Engineer: The target is a bacterial plasmid maintenance system killer protein: MIKSFKDKQAETIARGKRSRKLPHDMQRSALKKLRQLDAAATLDDLRIPPGNRLEALQGDRSGQYSIRINDQWRLCFRFEDGNAQDVEIVDYHYSEAI

The starting design is a 73-residue minibinder: ETKYRRYSRRFRFFTVNFLDLLEDVDSWTDQDYRFARFLRKQIAKYARKAAFYRENGDDANLANDSDDDTDDQ

What is the site like?

Analyst: Every structure and outcome here comes from prediction, with no binding measurements behind it. The target's helices present basic R28, K32 and R35, polar Q36 and N52, nonpolar A39 and L46, and acidic D45. Its loops add nonpolar A40, A41, I48 and P49. The starting design, our first running best, has no reliable pose on the target.

Engineer: The first step combines S8L, F35Y and R54A in the binder. If built, would it beat the running best at binding?

Analyst: Probably not; they are predicted to be about even. Helix 1 gains a leucine, while helix 2 gains a hydroxyl and loses a positive charge. Neither design is placed with confidence, so contacts offer no explanation. The starting design stays.

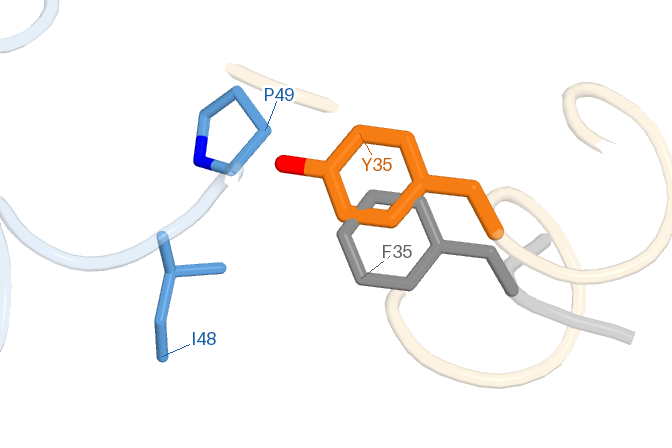
Binder F35Y beside target I48 and P49, with the old side chain gray, the new one orange and target residues blue. Only one of the repeated predictions is pictured each time, with dashes for its possible hydrogen bonds; the description keeps to bonds found in a majority of the models.

Engineer: Choose one label for F14M with D24Q: beneficial, detrimental or neutral.

Analyst: Detrimental, by prediction. A helix 1 ring becomes a flexible methionine, and a loop acid becomes a neutral amide. The pose remains uncertain, so neither substitution can be singled out, and both are dropped.

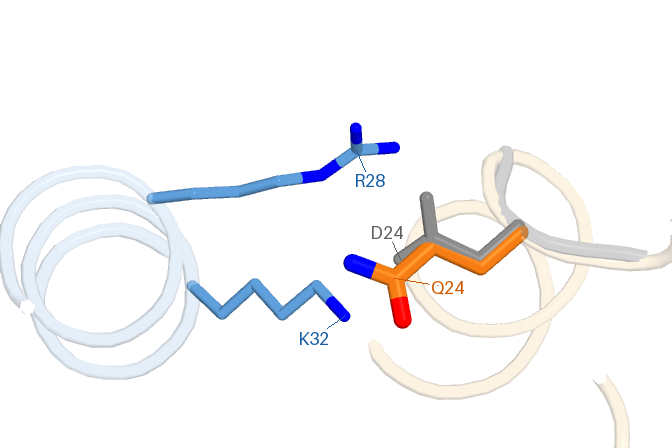
Binder D24Q near target R28 and K32, with the old binder laid onto the new pose.

Engineer: Is F13W with V16T better, worse or the same for binding?

Analyst: Worse, as modelled. Helix 1 takes a bulkier ring at 13 and swaps a methyl for a hydroxyl at 16. There is no dependable pose to show why that hurts, and the starting design holds.

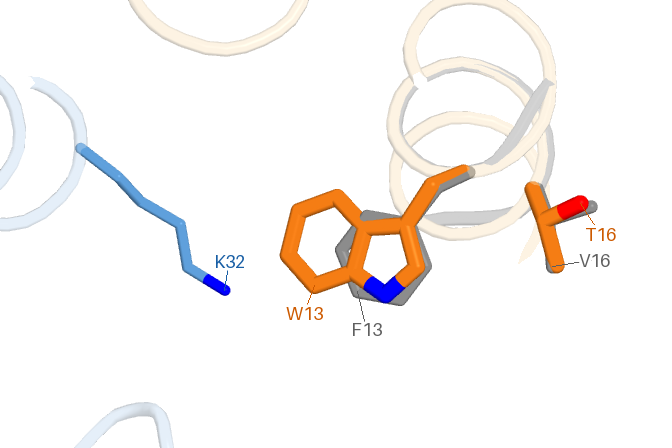
Binder F13W and V16T with target K32, the old binder overlaid on the new pose.

Engineer: Would R12L with E23K make a stronger or weaker binder?

Analyst: Weaker, in the prediction. Helix 1 loses a positive charge, and a loop position flips from negative to positive. Placement is still too uncertain to supply a reason, and neither is kept.

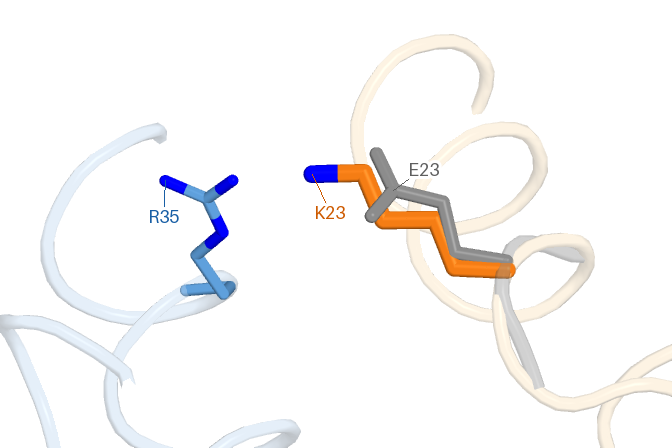
Binder E23K with target R35, the old binder overlaid on the new pose.

Engineer: Does R10K disrupt association with the target?

Analyst: No, it is predicted to promote association, and this becomes the running best. The binder now has a defined pose, with K10 in helix 1 lying against target D45 and forming a salt bridge. Arginine is also positive, so charge alone cannot explain the gain. Lysine's slimmer tip may fit better, though there is no reliable earlier pose to compare.

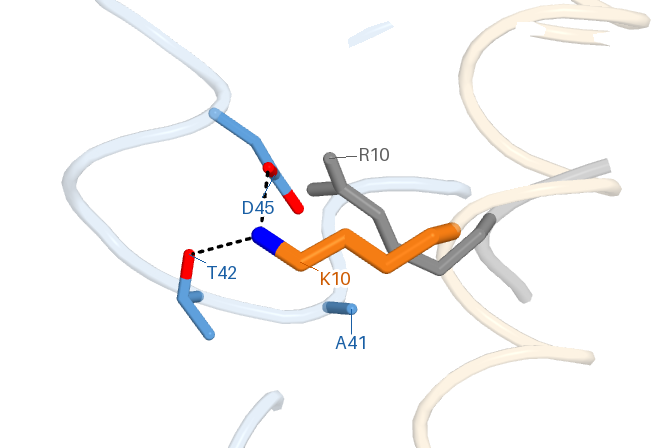
Binder R10K beside target A41, T42 and D45.

Engineer: What is your verdict on F35I: a help, a hindrance or neither?

Analyst: A large hindrance to predicted binding, so F35 stays. Its ring reaches from helix 2 to rest on target I48 and P49, and with isoleucine the pose becomes uncertain. Both side chains are hydrophobic, which suggests that this patch needs a broad aromatic face, a common partner for proline.

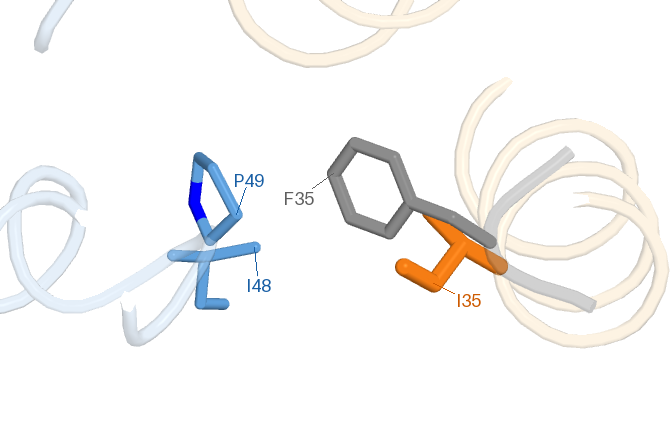
Binder F35I beside target I48 and P49.

Engineer: Assuming a variant with R9K and D20L were built, would it beat the running best?

Analyst: Most likely, yes, by a wide predicted margin, and both carry forward. In helix 1, K9 keeps the contact with target A41 but loses arginine's hydrogen bond to the target's G82 backbone. Binder D20 touches target K32 and forms a salt bridge with R35, whereas L20 lies against both. Binder F13 also loses contact with target Q36. Lysine and arginine have long hydrocarbon stems that leucine may cover to advantage, but this step cannot divide the credit.

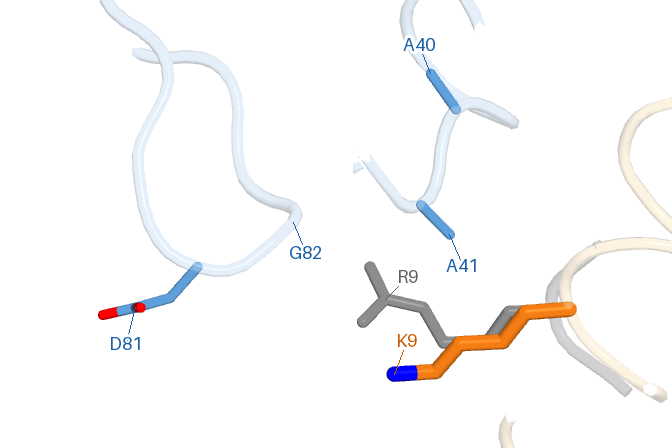
Binder R9K with target A40, A41, D81 and G82.

Engineer: Which label fits D24A: beneficial, detrimental or neutral?

Analyst: Detrimental, as computed. In the binder's loop, D24 forms salt bridges with target R28 and K32, while alanine makes no lasting contact. Losing that charge pairing is the likely cost, so D24 is retained.

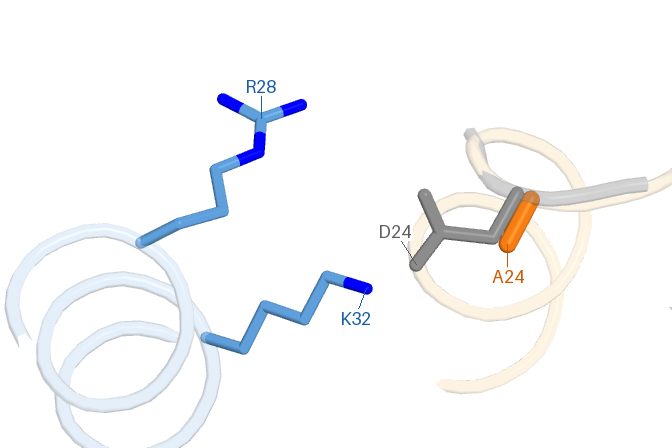
Binder D24A beside target R28 and K32.

Engineer: Is I43V better, worse or the same as the running best?

Analyst: About the same for predicted binding. Neither side chain at this helix 2 position consistently reaches the target. Elsewhere, binder R12 gains a salt bridge with target D38 and contact with A39, without evident benefit. The substitution is not kept.

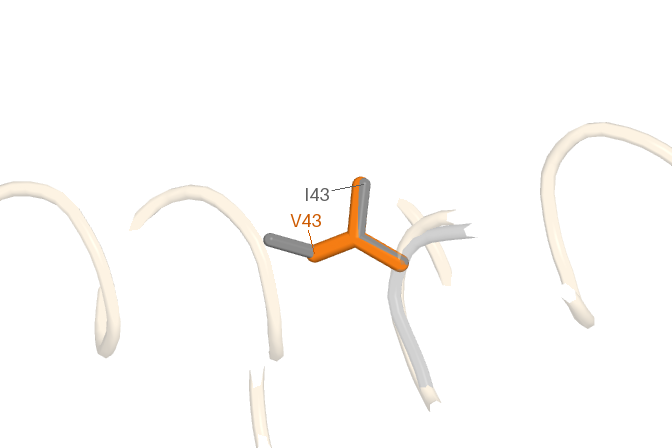
Binder I43V, with no target residue close enough to draw.

Engineer: If F13V and E23Y were made, would you call the binder stronger or weaker?

Analyst: Much weaker, by prediction. In helix 1, F13 covers target A39, A40 and D45, and the shorter valine no longer reaches A39. In the loop, E23 forms a salt bridge with target R28 and leans on K32, while tyrosine only grazes R28. Either loss could matter, and both substitutions are discarded.

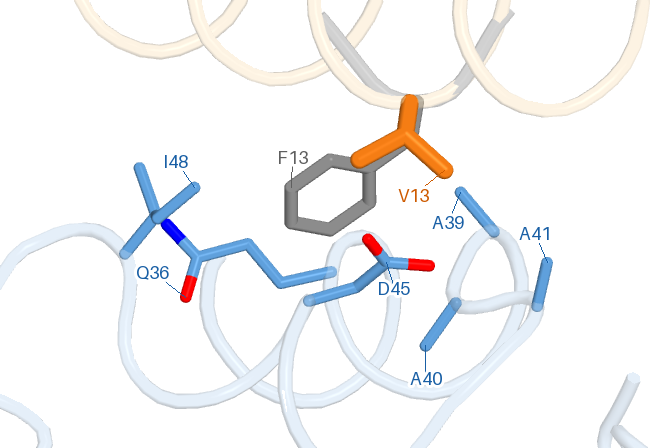
Binder F13V among target Q36, A39, A40, A41, D45 and I48.

Engineer: Does F13H with L20Q disrupt association?

Analyst: Yes, severely, as modelled. Binder F13 rests on target A39, A40 and D45, and binder L20 on target K32 and R35, but the variant has no trustworthy pose. Making both helix 1 positions more polar plausibly undermines their nonpolar packing. The running best stands.

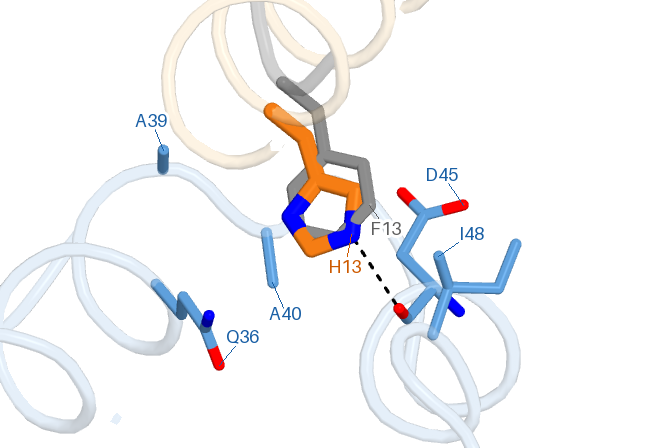
Binder F13H among target Q36, A39, A40, D45 and I48.

Engineer: Is R5Q a help, a hindrance or neither?

Analyst: Neither, really, for predicted binding. This position early in helix 1 makes no stable target contact as arginine or glutamine, which probably explains why its charge matters little. R5 stays.

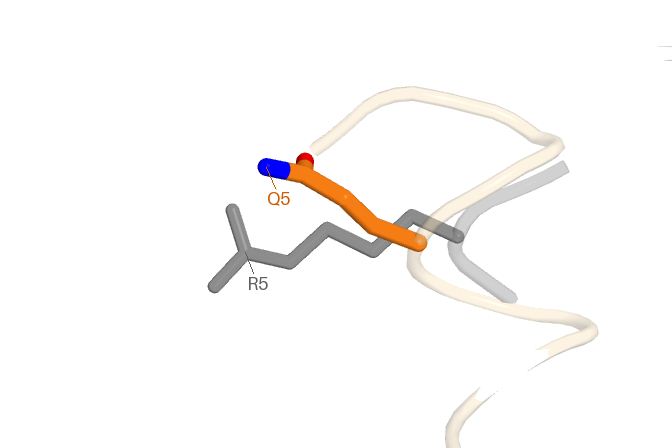
Binder R5Q, with no target residue near enough to show.

Engineer: If L20D were built, would it beat the running best?

Analyst: Probably not; it is predicted to fall far short, so L20 stays. Aspartate still touches target K32 and adds a hydrogen bond to Q36, but gives up leucine's packing against R35. Binder R12 gains a salt bridge with target D38 and contact with A39, and binder F13 regains target Q36, yet these do not compensate. Because binder K9 remains, this step isolates leucine's value. Covering the stems of the target's basic residues appears to matter more here than offering an opposite charge.

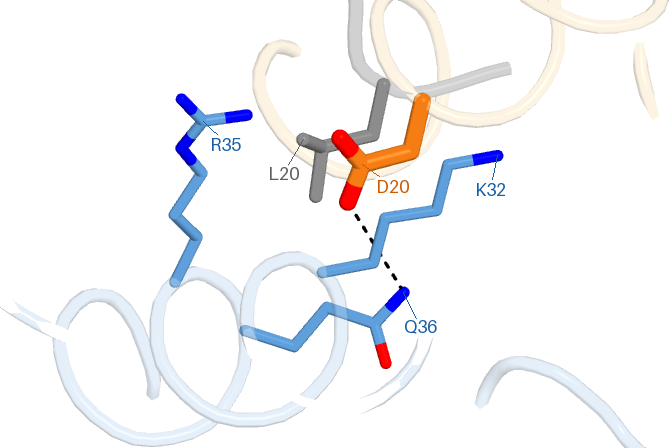
Binder L20D beside target K32, R35 and Q36.

Engineer: Choose a label for F13Y, F14L and E23P together: beneficial, detrimental or neutral.

Analyst: Beneficial, in the prediction, and all three enter the running best. Y13 keeps the contacts with target A39, A40 and D45, extends to Q36, L46 and I48, and hydrogen bonds to the backbone of D45 and I48. L14 touches target I48, as F14 does. P23 merely brushes target R28, giving up glutamate's salt bridge there and its contact with K32. Tyrosine's hydroxyl can both donate and accept hydrogen bonds, making it a plausible source of the gain, but this step does not isolate it.

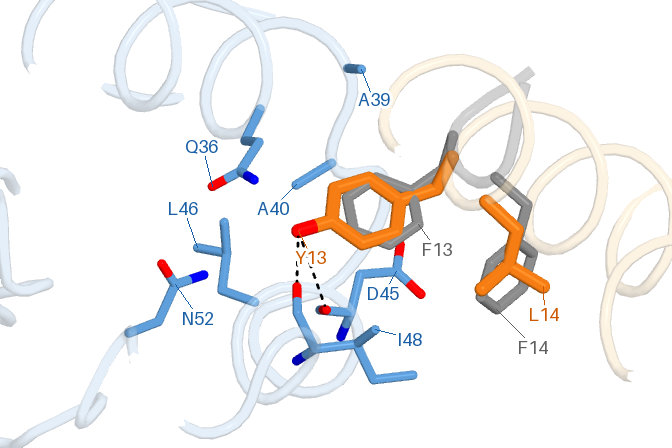
Binder F13Y and F14L among target Q36, A39, A40, D45, L46, I48 and N52.

Engineer: Is the variant with K10H, Y13W and L20K better, worse or the same?

Analyst: Far worse, as computed, with no reliable pose, so none is kept. Histidine is mostly uncharged and may not replace K10's salt bridge to target D45. Tryptophan is bulkier than tyrosine and lacks its hydroxyl, and lysine at 20 would put positive charge beside target K32 and R35. Any of these could contribute.

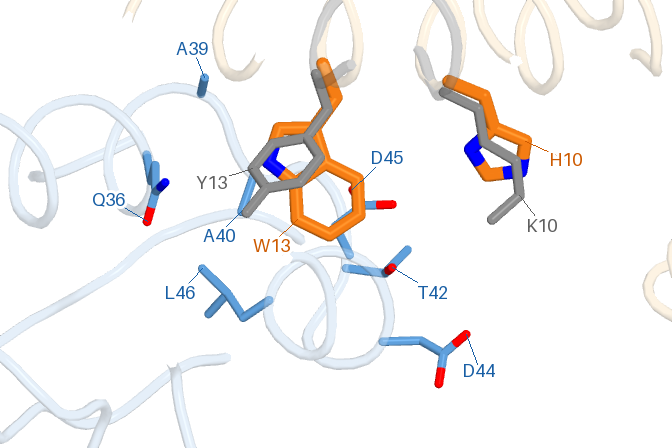
Binder Y13W and K10H near target Q36, A39, A40, T42, D44, D45 and L46, with the variant laid onto the earlier design's pose.

Engineer: Would Y13F alone give a stronger or weaker binder?

Analyst: Much weaker, by prediction, so Y13 stays. Phenylalanine still meets target Q36, A39, A40 and D45, but loses the backbone hydrogen bonds and the contacts with L46 and I48. Binder L14 also comes away from target I48. Only the hydroxyl is removed, which suggests that it holds this part of helix 1 against the target.

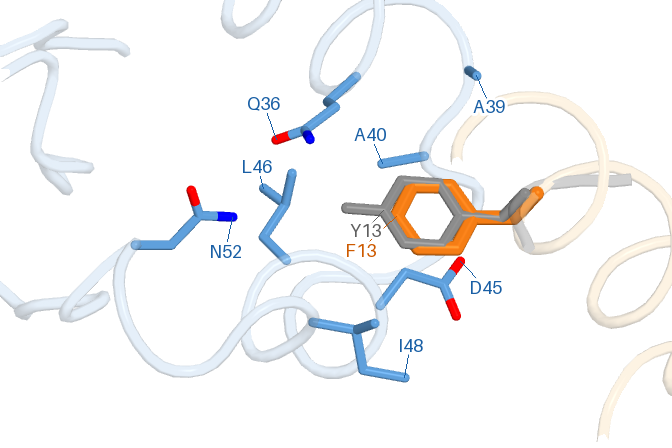
Binder Y13F among target Q36, A39, A40, D45, L46, I48 and N52.

Engineer: Which design is best overall?

Analyst: The one carrying R9K, R10K, F13Y, F14L, D20L and E23P. It is predicted to bind far better than the start, with a confidently modelled interface. Its sequence is: ETKYRRYSKKFRYLTVNFLLLLPDVDSWTDQDYRFARFLRKQIAKYARKAAFYRENGDDANLANDSDDDTDDQ

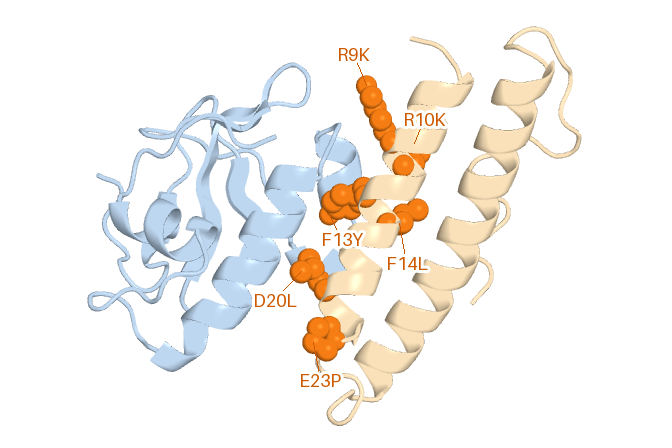
The final complex, with the target pale blue, the binder pale orange and side chains that differ from the start as orange spheres.

Engineer: What does this target want from a binder?

Analyst: The predictions favor an interface carried mainly by helix 1. Position 13 calls for tyrosine, with its ring on the patch around target A39 and A40 and its hydroxyl reaching the backbone of D45 and I48. Position 20 suits a nonpolar leucine across target K32 and R35. Opposite charges belong at either end, with binder K10 facing target D45 and the loop's D24 facing target R28 and K32. From helix 2, aromatic F35 covers target I48 and P49.

Other modelled contacts are not tested singly. Binder K9 meets target A41, binder V16 meets target A39, binder N17 hydrogen bonds to target Q36, and binder L14 and F38 rest on target I48. Away from the interface, binder positions 5 and 43 tolerate the substitutions tried.

The predictions argue against removing the hydroxyl at 13, placing aspartate at 20, trading the acid at 24 for alanine, or replacing the ring at 35 with isoleucine. Valine, histidine or tryptophan at 13 and glutamine or lysine at 20 also fare poorly, though only tested alongside other substitutions. The same basic patch on the target favors an acid at binder position 24 and a hydrocarbon at 20, so each side chain should suit the particular surface it touches.